Interviewer: The target is a YlbF family regulator, from Bacillota: MPIIAKAMELGTEIANSGELKAFREAEAAVLANAEAYDLIRQYQNGQREIQEARAGGRVLSDEQQQDFQAMQEKLMANTVVKNYFESQQRFDQVIQTINQILQQAISGNSCSGSSGG

The starting binder is a nanobody, numbered sequentially along its chain: QVQLQESGGGLVQAGGSLRLSCAASEHLSSIYAVGWFRQAPGKEREFVAAIRLGDGITYYADSVKGRFTISRDNAKRTQYLQMSSLKPEDTAVYYCAAKRGGEPRSLLDDYAYWGQGTQVTVSS

Computed backbone of the complex, before any changes:
């Protein structure tokens, strides 16, 4: 089927993309570096605590907000961690763009305007 | 409930070798990656090694690179950690872990399945 063949070609292009390669290299660098790995774990724990506080209706104090901001600054000061988040964001944008293209193709075949569909 | 079970731990002299094994109590479908972690008394759990199942690419912490090898027998759904040139610093409880597939995720995200751990003690 032509659609499936094109999907396989797209999969090959994604697998060979510079964005995925960069993300995987950044991931390997974090896993190899105990300091970077520990920083990301601390961030994930802090994010979880904030999400739980907000879900429970609690208001973060000014001190708690400052502590979270300081942690984020510490994360982005670590080059390995910064590169990981930036490469993840770039790859996520590629996937999101692909999804938007597919969604527009499905929805964009609908007739618009006053003539209807 | 799915559980992982480690085996192969024990007491070994420095410079020695051990092979850890990990098997699931039941079939795990759609697994993205498998890995090993360790925790020494009074320390946080640390990453040791992982293997991504789709392409077989392996990852290692710098502290074990060149000494440890992760592998997987997909037919048996069993993962292994071959440990060589062991040091007293490698003494820890070793845990195997597995990540679910379905969505692309980094190897840093929480692993869904964990074993109970196996003790490795390296004497000087």
């Amino acid at each position: 089927m032509p659609i499936i063949a094109k999907a396989m070609e797209l999969g090959t292009e994604i697998a060979n993309s510079g964005e995925l390669k960069a993300f995987r290299e950044a991931e390997a660098a974090v896993l190899a570096n105990a300091e970077a790995y520990d920083l990301i774990r601390q961030y994930q724990n802090g994010q979880r605590e904030i999400q739980e506080a907000r879900a429970g209706g609690r208001v973060l104090s000014d001190e708690q907000q400052q502590d979270f901001q300081a942690m984020q600054e510490k994360l982005m000061a670590n080059t390995v961690v910064k590169n990981y988040f930036e490469s993840q964001q770039r790859f996520d944008q590629v996937i999101q763009t692909i999804n938007q293209i597919l969604q527009q193709a499905i929805s964009g075949n609908s007739c618009s305007g006053s003539s209807g569909g | 409930q799915v559980q992982l079970q480690e085996s192969g731990g024990g007491l070994v002299q420095a410079g020695g070798s051990l092979r850890l094994s990990c098997a699931a109590s039941e079939h795990l479908s759609s697994i993205y990656a498998v890995g090993w972690f360790r925790q020494a008394p009074g320390k946080e759990r640390e990453f040791v090694a992982a293997i991504r199942l789709g392409d077989g690419i392996t990852y290692y912490a710098d502290s074990v690179k060149g000494r440890f090898t992760i592998s997987r027998d997909n037919a048996k759904r069993t993962q292994y950690l071959q440990m060589s040139s062991l040091k007293p610093e490698d003494t820890a409880v070793y845990y195997c872990a597995a990540k679910r597939g379905g969505e692309p995720r980094s190897l840093l995200d929480d692993y869904a399945y964990w074993g109970q751990g196996t003790q490795v003690t390296v004497s000087s």

Designer: All structures and binding effects here are computed from a prediction of the interface, not measured.

Interviewer: What is the expected affinity change for Y59→L/L107→A in the binder?

Designer: A decrease. Y59, in CDR2, rests against the target's A28 and L31, while L107, in CDR3, lies against its E27 and L31 and hydrogen-bonds to E27 through the backbone. Neither replacement keeps a steady contact, and the binder sits differently. Uncovering hydrophobic L31 may be the cost, though either change could be responsible. The starting design remains the incumbent, the best so far.

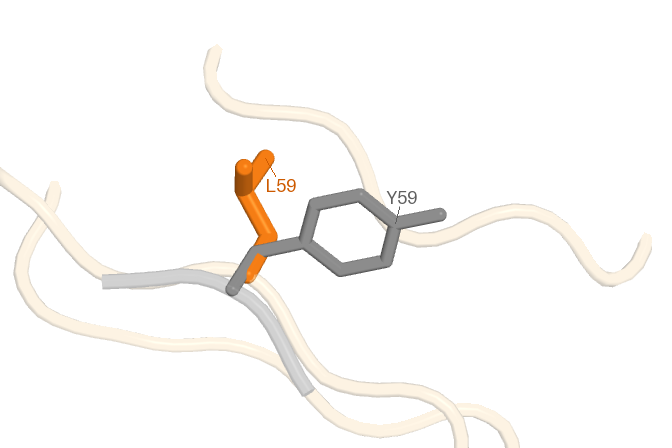
Y59→L, with the old binder laid onto the new pose and no target residue close enough to draw; close-ups show old side chains in gray, new ones in orange and target residues in blue. Here and below, any dashes link polar atoms that lie close in one sampled model; only those that persist from model to model count as bonds in the text.

Interviewer: After R100→P, is the binder predicted to attach better than before?

Designer: Yes, it attaches better. Neither arginine nor proline at this CDR3 position holds a contact with the target. Elsewhere, the binder's Y32 gains a hydrogen bond to the target's R24, and the backbone of its L108 gains one to the target's Q44. Proline restricts the backbone, so it may settle the loop into a useful shape. The change is kept.

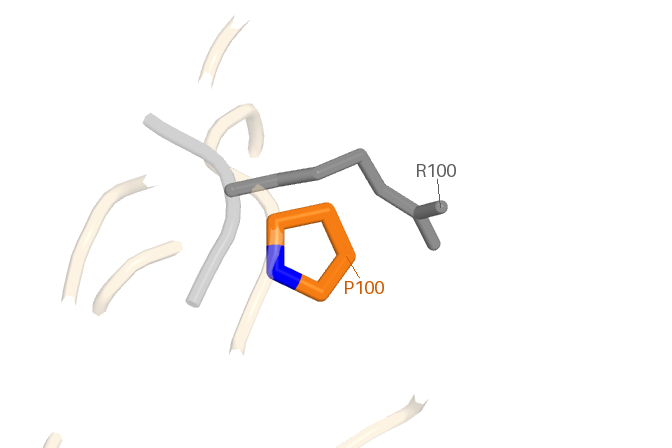
R100→P, with no target residue near enough to draw.

Interviewer: Does K99→L/E103→Y/P104→L make this a better binder?

Designer: Yes, it is predicted to. None of these CDR3 positions had a steady target contact. Now Y103 lies against the target's I95, and L104 against its F91 and I95, while L99 stays out of the interface. Burying that hydrophobic helix surface is a plausible source of the gain, though the changes come as a group. All three enter the incumbent.

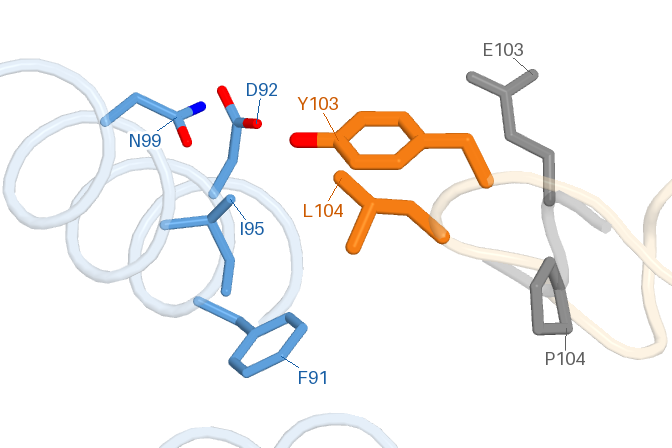
P104→L and E103→Y by the target's F91, D92, I95 and N99, with the old binder laid onto the new pose.

Interviewer: What happens to binding when the binder carries L104→N?

Designer: Predicted binding deteriorates. The leucine covers the target's F91 and I95, whereas asparagine only grazes F91 and D92. The two side chains are similar in size, so the result suggests that this spot wants a nonpolar surface, which an amide cannot supply. L104 stays.

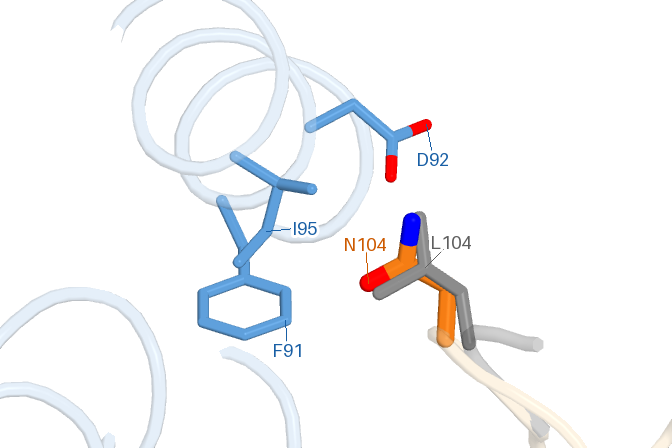
L104→N beside the target's F91, D92 and I95.

Interviewer: Does L104→P/S106→R hurt binding?

Designer: Yes, it is expected to hurt badly. No reliable bound arrangement emerges, so I can only describe what is replaced: L104's cover of the target's F91 and I95, and S106's hydrogen bonds to its E27 and Y84. Earlier designs tolerated proline at 104, which casts suspicion on fitting a long arginine into serine's small space, but that change isn't tested alone. Both are dropped.

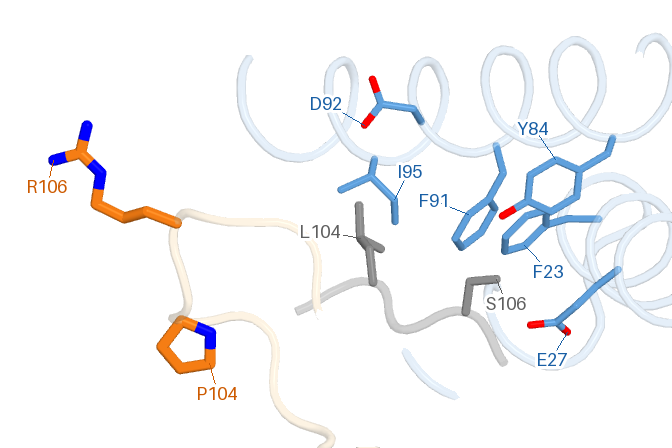
S106→R and L104→P laid onto the earlier pose, near the target's F23, E27, Y84, F91, D92 and I95.

Interviewer: Where does S30→D land relative to the incumbent?

Designer: On par, in predicted binding. This CDR1 position makes no lasting contact with the target as serine or as aspartate, so the added negative charge apparently has nothing to attract or repel. The incumbent keeps S30.

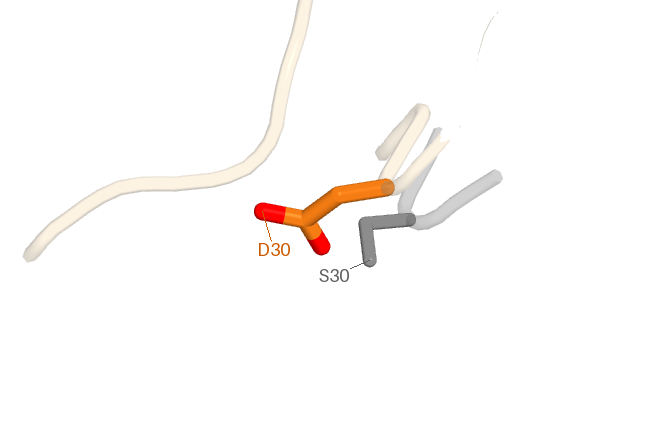
S30→D, with no target residue within drawing range.

Interviewer: How is affinity expected to change with R105→G/L107→D?

Designer: It falls sharply, and the binder has no dependable placement. R105 only brushes the target's F23, R24 and E27, but L107 sits firmly against E27 and L31. Aspartate there would put a negative charge beside a glutamate and strip cover from a leucine. Glycine may also loosen CDR3. Neither change is kept.

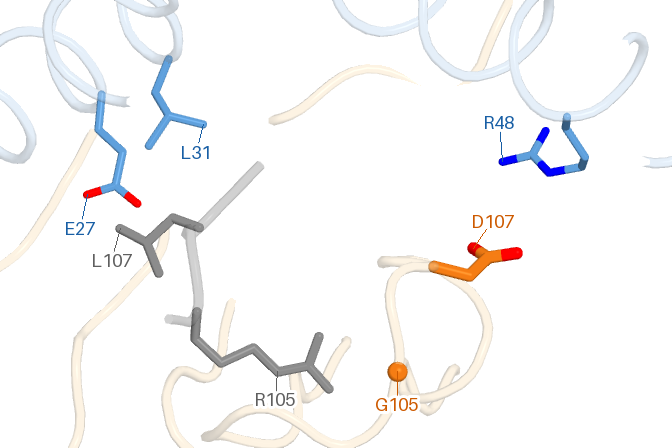
L107→D and R105→G laid onto the earlier pose, with the target's E27, L31 and R48.

Interviewer: Would the binder attach better after R52→W/L108→I?

Designer: No, it is predicted to attach far less well, without a trustworthy docking position. In the incumbent, CDR2's R52 forms a salt bridge with the target's E27 and lies along its R24, despite their like charges. L108 nestles among the target's V30, L31, Y37, I40 and Y84. Tryptophan cannot form the salt bridge, and isoleucine branches closer to the backbone, which may spoil the fit. The pair is discarded.

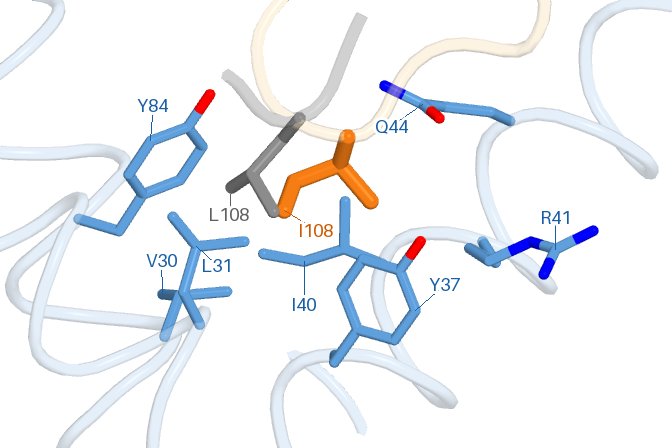
L108→I among the target's V30, L31, Y37, I40, R41, Q44 and Y84.

Interviewer: Is the binder better with R52→S/Y59→W?

Designer: No, the prediction makes it much worse, and leaves its placement uncertain. Serine is too short and lacks the charge to replace R52's bridge to the target's E27. Tryptophan might also crowd the surface at the target's A28 and L31, where Y59 rests. I can't separate those effects, and the incumbent stands.

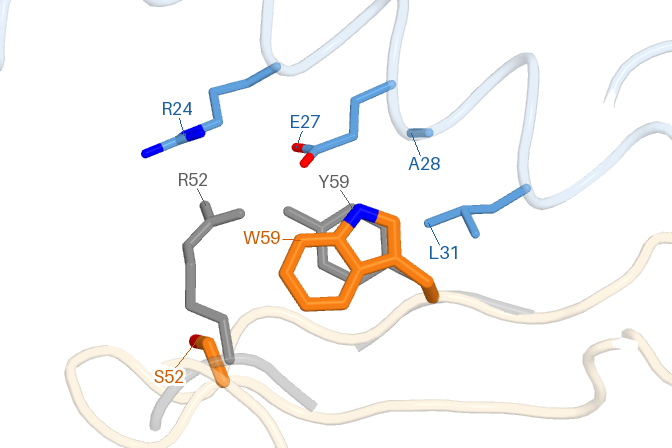
Y59→W and R52→S laid onto the earlier pose, by the target's R24, E27, A28 and L31.

Interviewer: What does R52→Y do to binding?

Designer: Modelled binding deteriorates severely. Tyrosine still lies against the target's R24 and even hydrogen-bonds to E27, but the salt bridge is gone, as is the bond from the binder's Y32 to R24. This change stands alone, so it shows that position 52 matters. I infer that pairing with E27's charge is worth more than relieving the repulsion from R24. R52 stays.

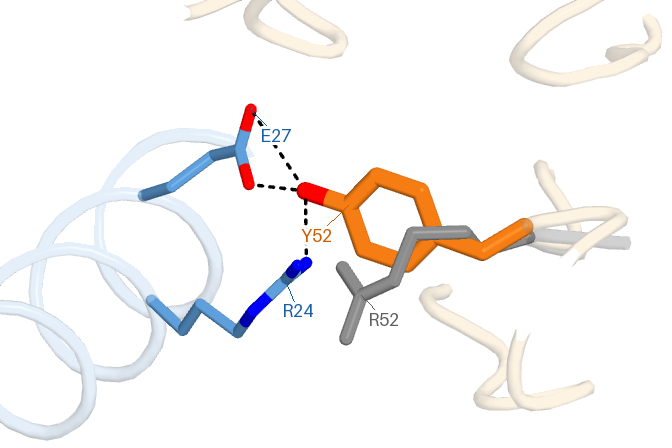
R52→Y next to the target's R24 and E27.

Interviewer: Does binding suffer with R52→S/Y103→F/A112→S?

Designer: Yes, heavily in the prediction, which finds no convincing complex. A112, in CDR3, has no steady target contact, and phenylalanine keeps the ring that Y103 sets against the target's I95. Losing R52's bridge to E27 is the likeliest cause, given the tyrosine result, though the other changes aren't cleared. None carries forward.

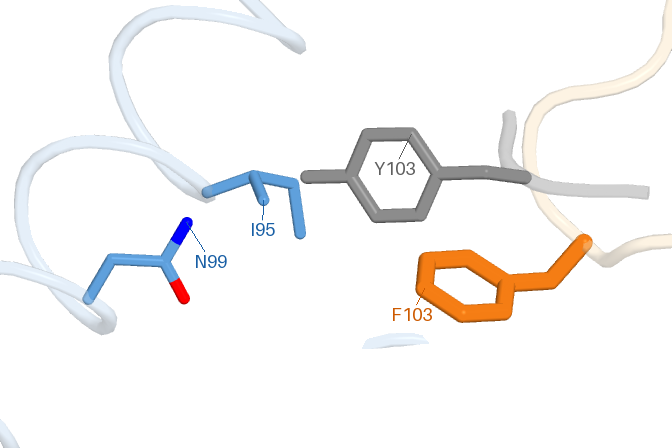
Y103→F laid onto the earlier pose, near the target's I95 and N99.

Interviewer: How does Y103→F/R105→S/D110→N compare with the incumbent?

Designer: Its predicted binding is far below, with no credible pose to inspect. D110, in CDR3, forms a salt bridge with the target's R48, which neutral asparagine cannot reproduce. Y103 loses its hydroxyl beside the target's I95, and R105 gives up only glancing contacts. The lost charge pair is a reasonable suspect, but isn't isolated. All three are set aside.

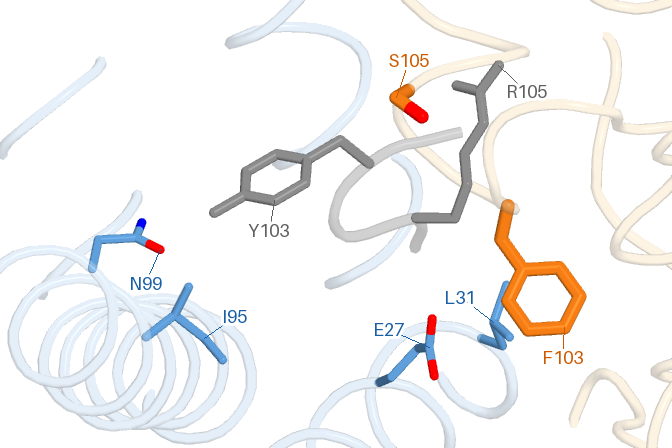
Y103→F and R105→S laid onto the earlier pose, with the target's E27, L31, I95 and N99.

Interviewer: What affinity change is expected from I57→S/Y59→V?

Designer: An increase. In CDR2, position 57 has no steady target contact either way, and V59 covers the target's A28 and L31 just as tyrosine did. Elsewhere, Y103 gains a hydrogen bond to the target's D92, although the framework's R45 comes near the like-charged R41 of the target. A compact valine may let the binder seat better, but the serine could contribute too. This pair joins the incumbent.

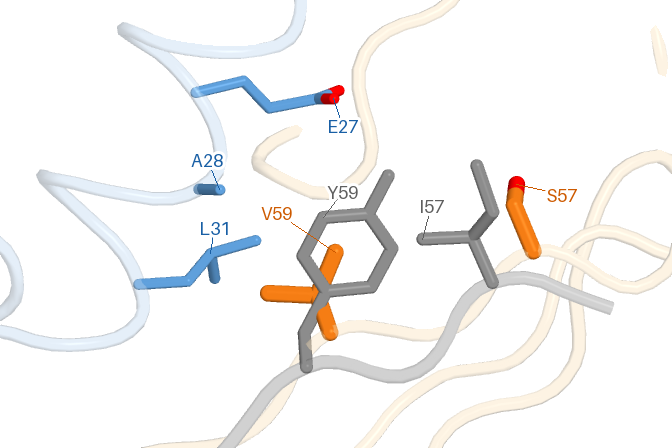
Y59→V and I57→S beside the target's E27, A28 and L31.

Interviewer: After R52→H/R105→H/L107→I, does the binder attach better?

Designer: No, its computed binding is much weaker. I107 preserves leucine's contacts, and H105, like the arginine, only skims the target. H52 hydrogen-bonds to the target's R24 but loses the salt bridge to E27. Hydrogen bonds also vanish between the binder's Y103 and the target's D92, and between the backbones of framework D62 and target A32. Although S106 now presses against the target's Y84, the result again fits a need for R52. The incumbent is unchanged.

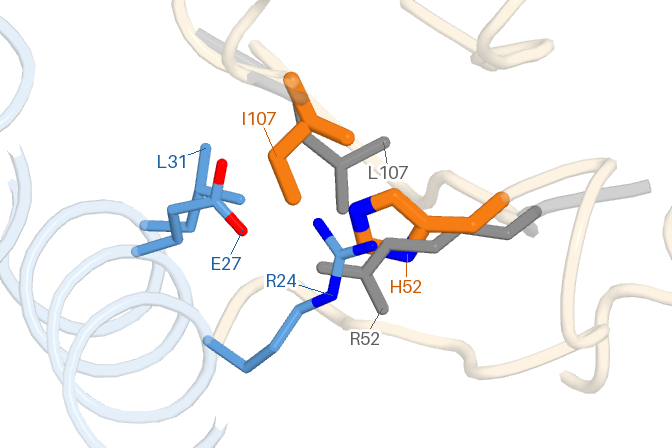
L107→I and R52→H with the target's R24, E27 and L31.

Interviewer: Does R52→W/L104→N make a better binder?

Designer: No, a far worse one by prediction. W52 leans on the target's R24 without bridging to E27. N104 merely brushes the target's D92, where leucine covered F91, D92 and I95. L108 picks up contact with the target's I40, but Y103 loses its bond to D92 and L107 its packing against E27. Both positions have already proved sensitive alone, so both probably contribute. Neither change is adopted.

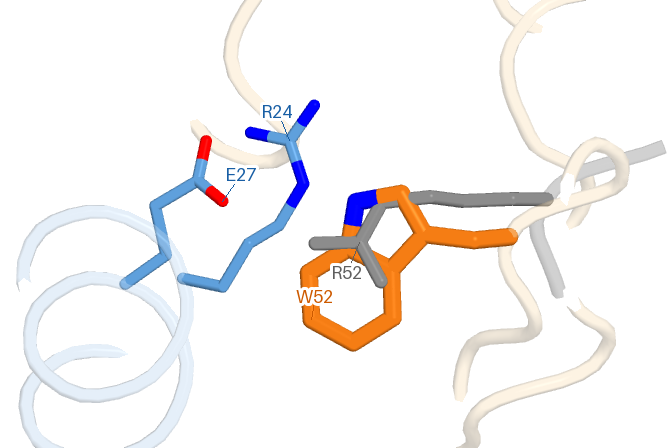
R52→W by the target's R24 and E27.

Interviewer: What happens when the binder carries D55→W?

Designer: Binding is predicted to weaken. D55, in CDR2, formed a salt bridge with the target's R24 in the starting design and only just reaches it in the incumbent. Tryptophan makes no steady contact at all. Such a faint contact doesn't fully explain the drop, though a negative charge near R24 may help even at a distance. D55 stays.

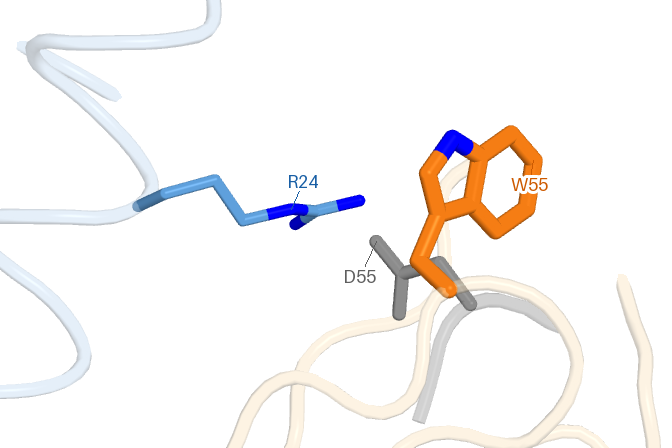
D55→W near the target's R24.

Interviewer: Is L104→Y/S106→D/L108→E harmful to binding?

Designer: Yes, the expected harm is large, and no bound position can be trusted. Glutamate would bring a charge into L108's hydrophobic seat among the target's V30, L31, Y37 and Y84. Aspartate would face the target's acidic E27, to which S106 hydrogen-bonds. Tyrosine adds bulk where L104 meets the target's F91 and I95. Any of these could contribute, and none is retained.

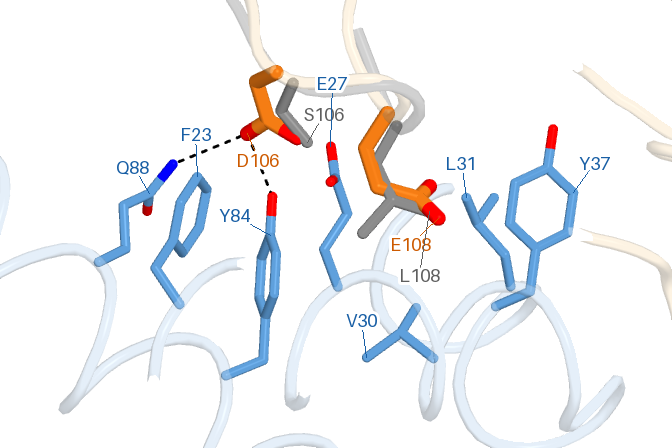
L108→E and S106→D with the target's F23, E27, V30, L31, Y37, Y84 and Q88.

Interviewer: Where does V59→I/D109→A land against the incumbent?

Designer: Far below it in predicted binding. I59 still covers the target's A28 and L31, and A109 gives up only aspartate's light touch on the target's Q44. Y103's bond to D92 disappears, but so does the like-charge approach of R45 to R41. These contacts don't account for so large a drop. D109 might support CDR3's shape, or the extra bulk at 59 might shift the binder. Both changes are dropped.

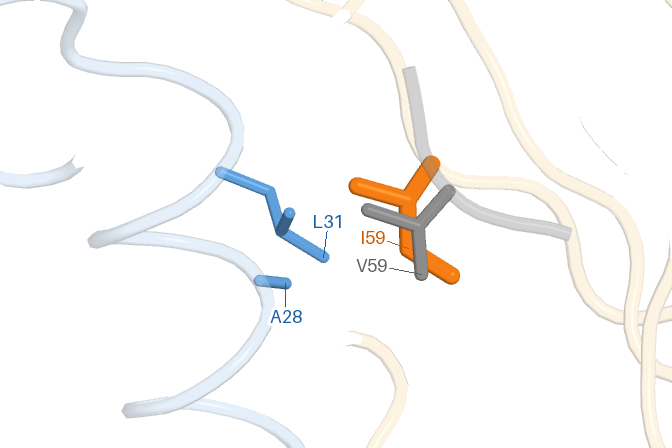
V59→I against the target's A28 and L31.

Interviewer: Which design is best overall?

Designer: The one carrying I57→S/Y59→V/K99→L/R100→P/E103→Y/P104→L. It is predicted to bind far better than the start, with a confidently modelled interface.

Its sequence is: QVQLQESGGGLVQAGGSLRLSCAASEHLSSIYAVGWFRQAPGKEREFVAAIRLGDGSTVYADSVKGRFTISRDNAKRTQYLQMSSLKPEDTAVYYCAALPGGYLRSLLDDYAYWGQGTQVTVSS

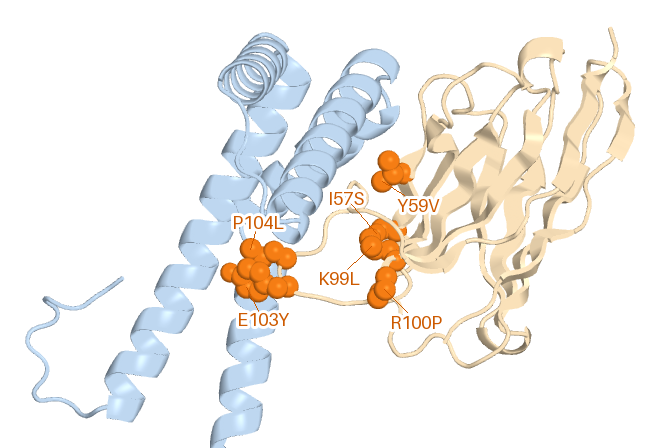
The final complex, with the target in pale blue, the binder in pale orange and side chains that differ from the start as orange spheres.

Interviewer: What does this target want from a binder?

Designer: The predictions favor nonpolar cover on two helical patches. Around the target's L31 and Y37, that comes from the binder's L107, L108, framework F47 and a compact V59. At the target's F91 and I95, it comes from L104 and Y103, whose hydroxyl also reaches D92. Proline at 100 appears to help indirectly.

They also favor well-matched polar partners: the binder's R52 and small S106 for the target's E27, Y32 and a nearby D55 for R24, and D110 for R41 and R48. The single-change evidence is clearest for keeping arginine at 52, leucine at 104 and aspartate at 55, while the case for 59, 103, 106, 107, 108 and 110 rests on contacts and combined changes.

The predictions argue against replacing R52, making 104 polar or putting tryptophan at 55. More tentatively, they disfavor charges at 106 through 108 and removing the aspartates at 109 and 110.